Mutating a nanobody against a DUF2384 domain-containing protein

The target is a DUF2384 domain-containing protein from Nocardioidaceae.

Target sequence: MPVNELAELLRPFWSEEKVCRELALAEHELRDLEAHDDILALPTSDPTPVNIYPVEQFERADGRVRVRPALQAVFRELRATDRWTVAIAALRTAAPELDDRTPLDAARDGVAPERLAAYARRLAAEWR

Starting nanobody (both chains numbered sequentially): EVQLVESGGGLVQAGGSLRLSCVASGITIRRSLLAWYRQPPGNERDWVATIFDDLTLYADSVKGRFTVSRDNAKNTLYLQMNSLEPEDTATYYCWDEMRKIWGQGTLVTVSS

Predicted complex (target, then binder):
Amino acid sequence: MPVNELAELLRPFWSEEKVCRELALAEHELRDLEAHDDILALPTSDPTPVNIYPVEQFERADGRVRVRPALQAVFRELRATDRWTVAIAALRTAAPELDDRTPLDAARDGVAPERLAAYARRLAAEWR
Amino acid sequence: EVQLVESGGGLVQAGGSLRLSCVASGITIRRSLLAWYRQPPGNERDWVATIFDDLTLYADSVKGRFTVSRDNAKNTLYLQMNSLEPEDTATYYCWDEMRKIWGQGTLVTVSS
């Protein structure tokens, strides 16, 4: 996995500290989001890996920062897939099923989480 | 049975070109994250190139000389290698990241 090259395509990122600050989370709450695939966390290639968080997954709603619900639906359906691969698929890869949009752009346009989940299930099935 | 089978390796003079093929069977590669790796004699396997849909990435050592591509109709991944150098001598492997499978490898020898 060419982690450094993928990171160049997926910039910008937040650190764990920044995520906790912006989302008003305690550390254990961030761990809970990760455990349920409700946030996309990407491990670095360092000898002691740390997580970095693509900023584009977040939105501002009602004066608060949160993970885009439609993208959470994608992350959950792709839970068995490498996190860097999920990031590329969700943030950079347009699909005919989404009217030639990325899942991120579809989410920005207000496409329902259920439609993105259905797309993600089809994608996961093609990989199996 | 899921398989990746490389071909197209051989002996070539420096400055020459080769095209490697990786034919997939038992899977559809259309949306897989696929890569080429190479293992020089006596060394570790090094990343060469990645393709995912229309996205391509290359190791610095091969940028501008190598091109990765895919033919979905033939279920085949390609590596076009131009301006070959003796340092490109290696066994070349294709890799499917989704399924964590390697091909058997194809040997490329670049002579001075």

All structures here are computer models, and the effects on binding were predicted from those models, not measured.

Round 1. With T28I in CDR1, the nanobody was predicted to bind more weakly. The threonine had no consistent contact with the target, and the isoleucine only grazed target E126, so the extra hydrophobic surface found little to cover. The contacts did not explain the decline. The starting design remained the current lead.

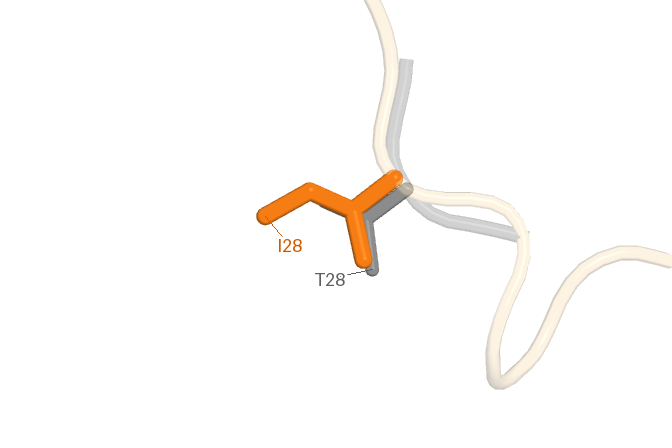
T28I, with no target residue near enough to draw; close-ups show the old side chain in gray, the new one in orange and target residues in blue. Only one of the repeated predictions is pictured each time, with dashes for its possible hydrogen bonds; the description keeps to bonds found in a majority of the models.

Round 2. L33I in CDR1, with F52V, D53L and D54G in CDR2, gave weaker predicted binding. Binder residue 33 moved from target T85 to L6 and W84. F52 had covered target I88, A89 and W127, whereas valine reached only T85 and I88. L53 left target T93 and took over the phenylalanine's old partners, while position 54 stayed out of contact. The pose shifted, and binder R31 lost its salt bridges to target E97 and E126. New contacts from binder R30 and R31 apparently did not compensate, and the set was dropped.

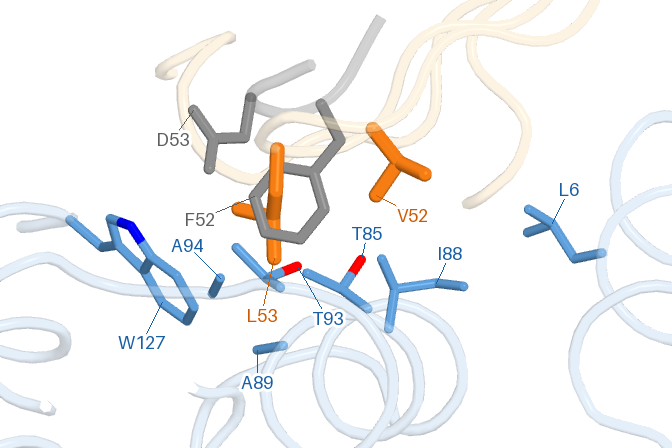
F52V and D53L near target T85, I88, A89, T93 and W127.

Round 3. A variant carrying L33S, F52L, L55D and L57E was predicted to bind far more weakly and was discarded. It could not be placed reliably on the target. The original side chains had covered a largely nonpolar surface including target L6, L9, T85, I88 and W127. Shrinking some and making others acidic probably cost both packing and the energy of stripping water from charges, though no single mutation could be blamed.

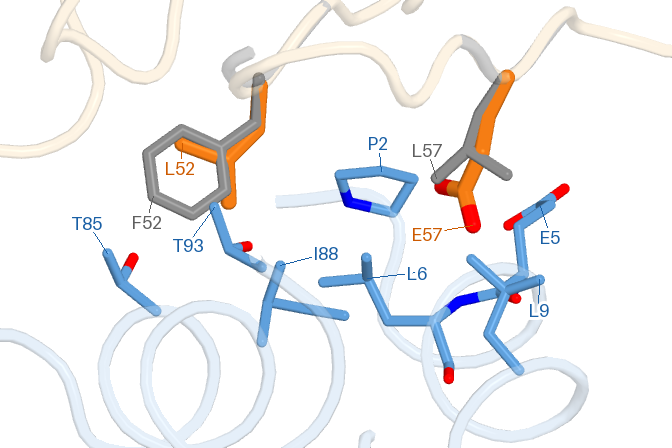
F52L and L57E laid onto the earlier design's pose, near target E5, L6, L9 and I88.

Round 4. L57Y in CDR2 weakened predicted binding sharply. The leucine had rested against E5, L6 and L9 on the target's first helix. Tyrosine kept L9 but traded the others for M1, which binder W47 and T50 now also touched. Meanwhile, binder L55 came away from target L9 and I88. The ring was probably too bulky to fit without disturbing its neighbors, so L57 stayed.

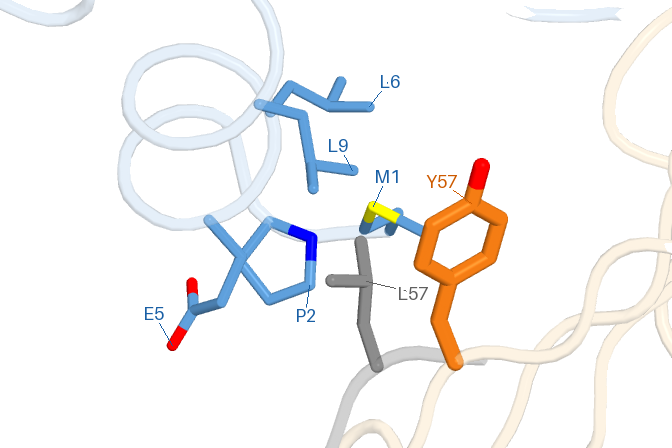
L57Y beside target M1, P2, E5, L6 and L9.

Round 5. At the same position, L57I was predicted to bind about as tightly as the current lead. Isoleucine gave up target E5 but held L6 and L9, suggesting that what mattered was a leucine-sized aliphatic group against those leucines. It offered no advantage and was not adopted.

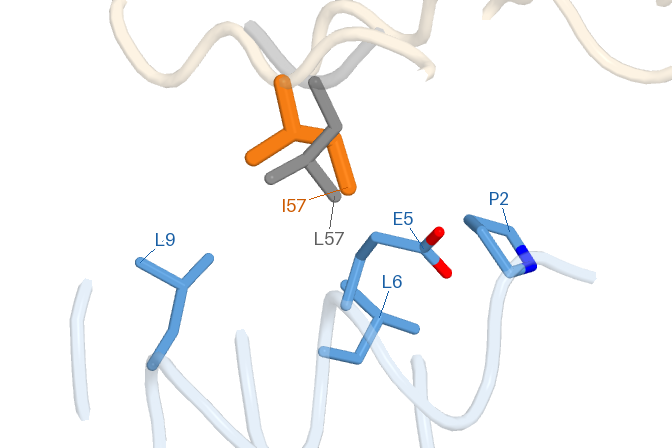
L57I beside target P2, E5, L6 and L9.

Round 6. Pairing L33F in CDR1 with M98N in CDR3 produced a nanobody predicted to bind more tightly. L33 had touched only target T85, while phenylalanine also reached M1 and L6. At binder position 98, asparagine retained the methionine's contact with target W127 but not with T85. Broader hydrophobic coverage by the ring was a plausible source of the gain, but neither mutation was tested alone. This variant became the current lead.

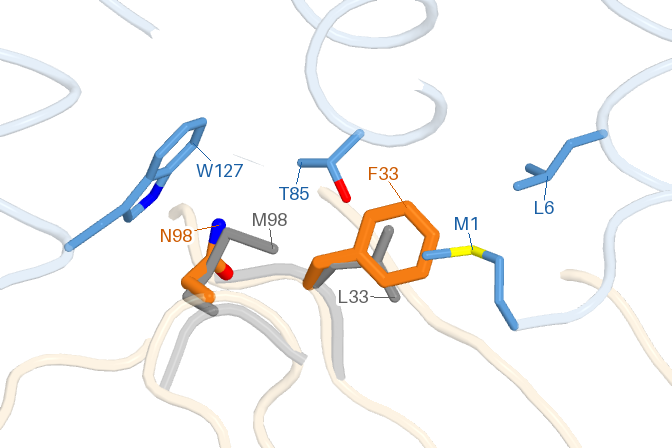
L33F and M98N with target M1, L6, T85 and W127.

Round 7. L55I in CDR2 was predicted to tighten binding and was carried forward. In the current lead, L55 had leaned on target L9, whereas isoleucine only brushed L9 and R92. Elsewhere, binder R31 gained packing against target E126. The lighter local contact did not account for the improvement, although branching closer to the backbone may have helped the loop settle.

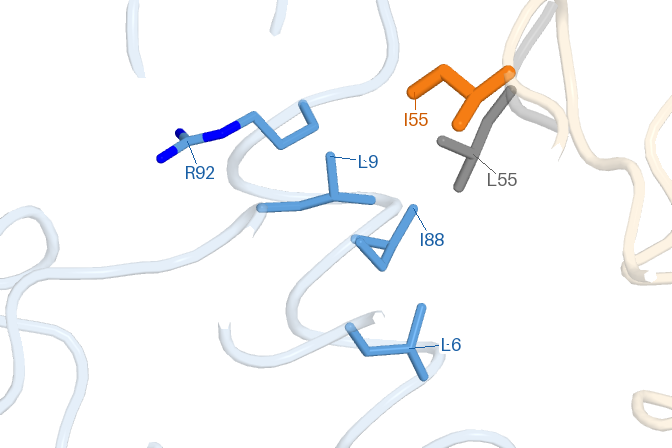
L55I near target L6, L9, I88 and R92.

Round 8. The CDR1 mutation S32Y left the nanobody predicted to bind more weakly. Serine had just skimmed target W127. Tyrosine lay against E126 and W127 and hydrogen-bonded to the E126 backbone. However, binder R99 lost that same backbone bond and its packing on W127, shifting toward target R128, and binder R31 stopped packing against E126. The tyrosine seemed to displace useful contacts, and S32 was retained.

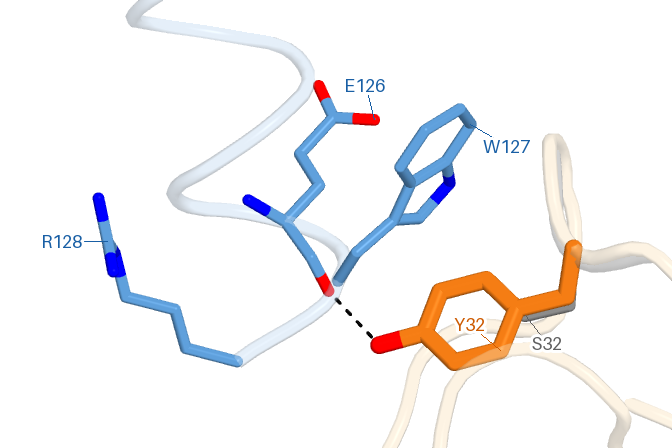
S32Y next to target E126, W127 and R128.

Round 9. E97H in the binder's CDR3 made essentially no difference to predicted binding. The glutamate had touched target M1 while sitting near the like-charged D82. Histidine kept M1, packed against D82 and formed a hydrogen bond with it. The chemistry looked more suitable, but the current lead stayed as it was.

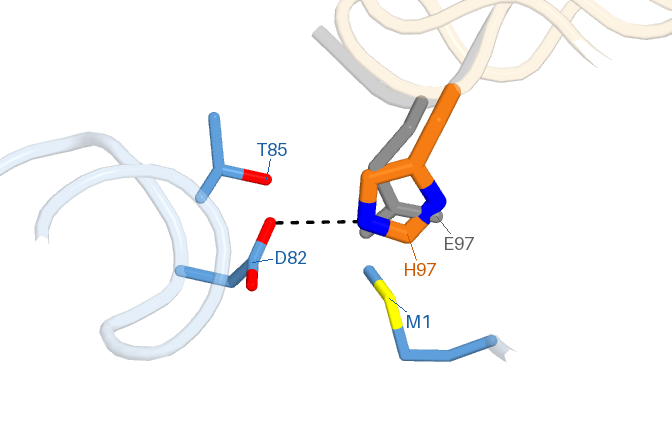
Binder mutation E97H near target M1, D82 and T85.

Round 10. Combining F52E with E97H was predicted to weaken binding greatly. No dependable pose emerged, and the pair was set aside. In the current lead, F52 sat against target L6 and I88, while binder E97 lay by M1 and D82. Since E97H alone had been neutral, F52E was the likely cause: it put a charge where an aromatic ring had covered hydrophobic side chains.

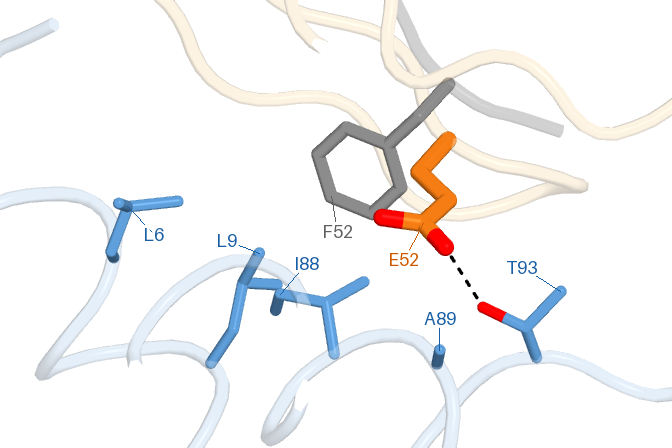
F52E with target L6, L9, I88, A89 and T93.

Round 11. F52E together with N98M was also predicted to bind much more weakly and was not kept. Binder N98 had touched target W127, but without a credible pose the methionine's contacts could not be read. Methionine had been accommodated there in the starting design, so suspicion again fell on glutamate facing target L6 and I88.

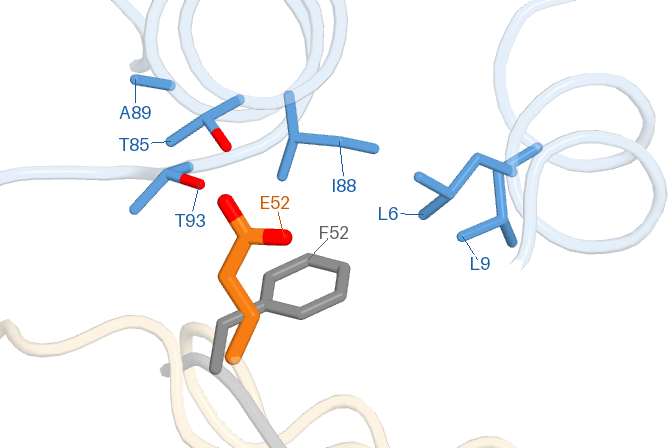
F52E laid onto the earlier design's pose, near target L6, T85, I88 and A89.

Round 12. N98D alone caused a large drop in predicted binding, so asparagine stayed. The modelled placement became too uncertain to interpret. Aspartate is nearly the same shape as asparagine, which pointed to charge as the problem. A carboxylate pressed against target W127 would probably shed water without finding a positive partner.

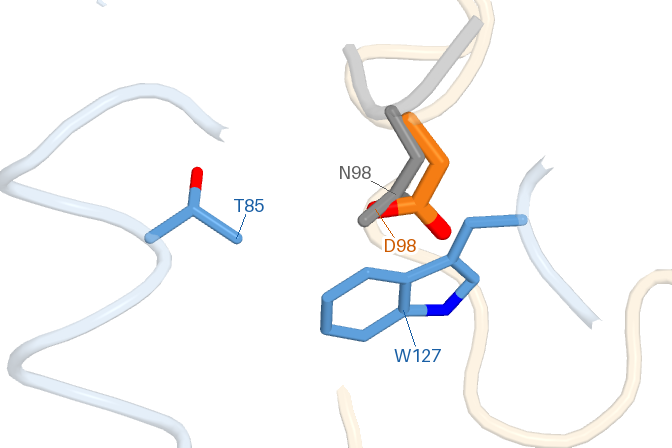
N98D laid onto the earlier design's pose, beside target T85 and W127.

Round 13. With R30Y, F52R, D53E and R99E, the nanobody was predicted to bind far more weakly. It had no trustworthy pose and was rejected. Binder R30 had formed a salt bridge with target E126, F52 had covered L6 and I88, and D53 had touched T93. Binder R99 had rested on target W127 and bonded to the backbone of E126 and W127. Charging position 52 and reversing the charge at 99 were both plausible causes, but their effects could not be separated.

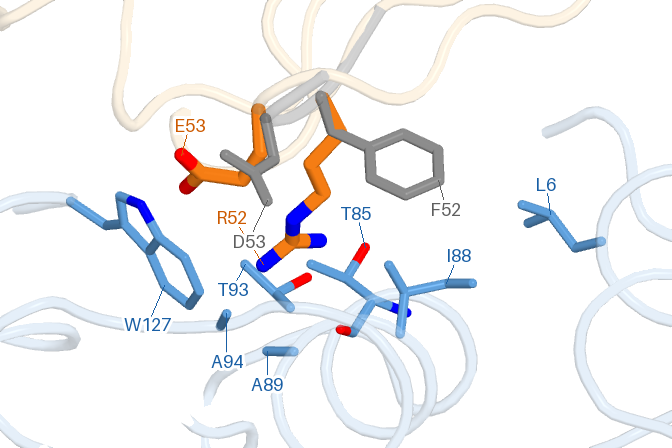
F52R and D53E laid onto the earlier design's pose, near target L6, I88, T93 and W127.

Round 14. For N98I, the prediction was weaker binding. Asparagine had packed against target W127, but isoleucine made only glancing contact with W127 and T85, and binder R30 lost its salt bridge to target E126. Hydrophobicity alone was evidently not enough, and branching near the backbone may have fitted poorly. N98 remained.

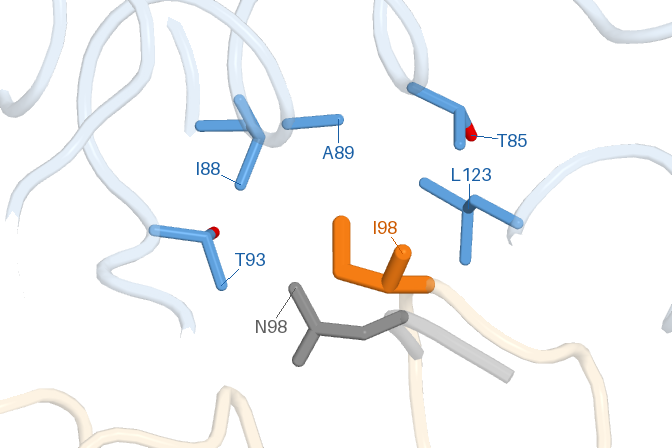
N98I with the old binder laid onto the new pose, near target T85, I88, A89 and L123.

Round 15. R99I in CDR3 was predicted to bind much more weakly than the current lead. Isoleucine still touched target W127, but the hydrogen bonds to the backbone of E126 and W127 disappeared, as did binder R30's salt bridge. Arginine probably suited this spot because it could both lie against the ring and donate bonds to carbonyls at the end of the helix. It was retained.

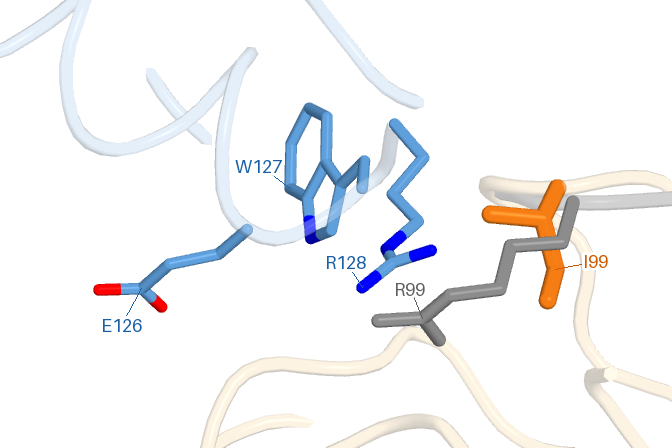
R99I next to target E126, W127 and R128.

Round 16. T50L and D53Y in CDR2, with E97H and N98M in CDR3, were predicted to make binding tighter. Leucine packed against target P2, which threonine had only grazed. Y53 kept the aspartate's contact with target T93 and added a hydrogen bond to Y119. H97 again bonded to target D82, replacing a like-charge pairing, and M98 reached target T85 as well as W127. Binder F52 also gained T85, while R31 lost its packing on target E126. E97H alone had been neutral, and the gain could not be assigned to any one mutation. The whole set entered the current lead.

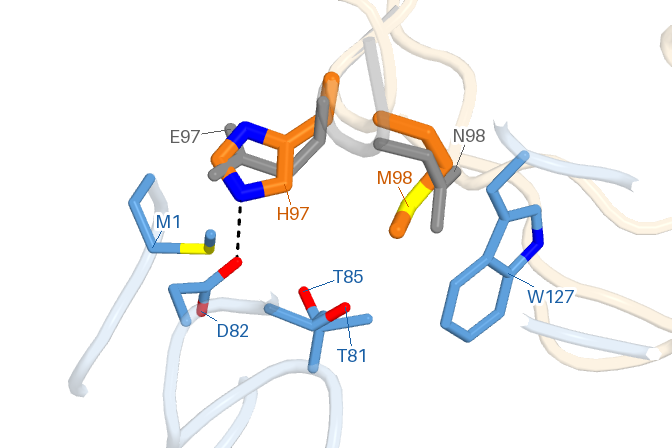
Binder mutations E97H and N98M with target M1, T81, D82, T85 and W127.

Round 17. Predicted binding became far weaker with L50F and H97R. F50 added target L6 to the leucine's contact with P2. R97 kept target M1, replaced histidine's hydrogen bond to D82 with a salt bridge, and bonded to T85. However, binder F33 lost target M1 and L6, and binder R30 lost its salt bridge, although R31 regained packing on target E126. The larger side chains may have crowded F33 out. Neither was tested alone, and neither was kept.

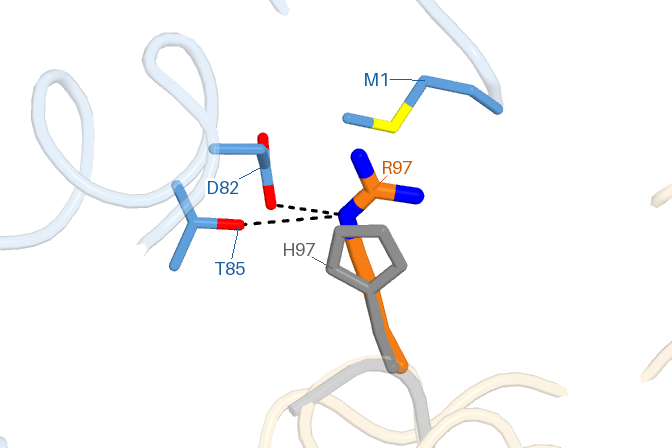
H97R near target M1, D82 and T85.

Round 18. R30P in CDR1 left predicted binding about the same and was not adopted. The arginine's salt bridge to target E126 vanished, and proline made no lasting contact. That bridge therefore seemed dispensable, perhaps because binder R31 also paired with E126. Its loss was probably not the main problem in rounds 14, 15 and 17.

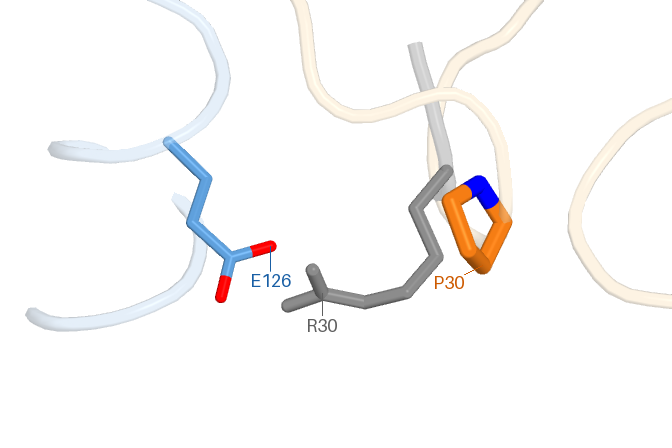
R30P near target E126.

The best design overall came from round 16. It differed from the start by L33F, T50L, D53Y, L55I and E97H, with position 98 back to methionine. It was predicted to bind far more tightly than the starting nanobody, with a confidently modelled interface.

Final sequence: EVQLVESGGGLVQAGGSLRLSCVASGITIRRSFLAWYRQPPGNERDWVALIFYDITLYADSVKGRFTVSRDNAKNTLYLQMNSLEPEDTATYYCWDHMRKIWGQGTLVTVSS

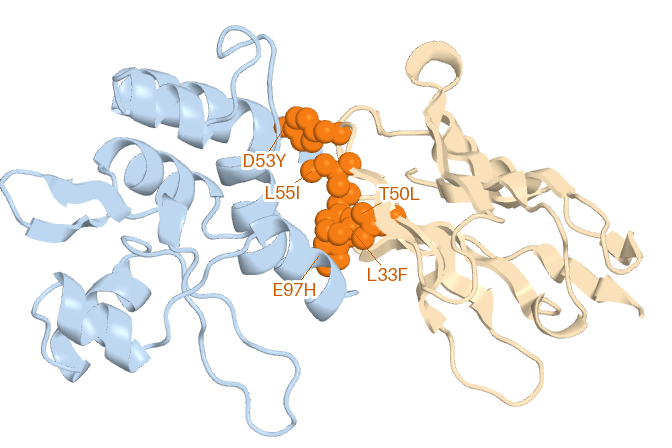
The final complex, with the target in pale blue, the binder in pale orange and side chains that differ from the start as orange spheres.

For this target, the predictions favored a well-fitted hydrophobic center. That meant binder F33 against target M1, L6 and T85, binder F52 over I88, A89 and W127, and leucine or isoleucine at binder position 57 against L6 and L9. Binder W47 and L50 covered target P2, and isoleucine was preferred to leucine at 55. Binder position 98, beside target W127, suited uncharged methionine or asparagine.

Around that center, the predictions favored arginine at binder position 99, bonded to the backbone of target E126 and W127. Binder R31 bridged to target E97 and E126, and binder Y37 bonded to the M1 backbone, though neither was mutated to test its importance. Binder Y53 and H97 supplied hydrogen bonds to target Y119 and D82 as part of a favorable combination.

The predictions argued against charge at binder position 52, aspartate or isoleucine at 98, isoleucine at 28 or 99, tyrosine at 32 or 57, and enlarging 50 and 97 together. New contacts tended not to help when they displaced those a neighboring residue already made.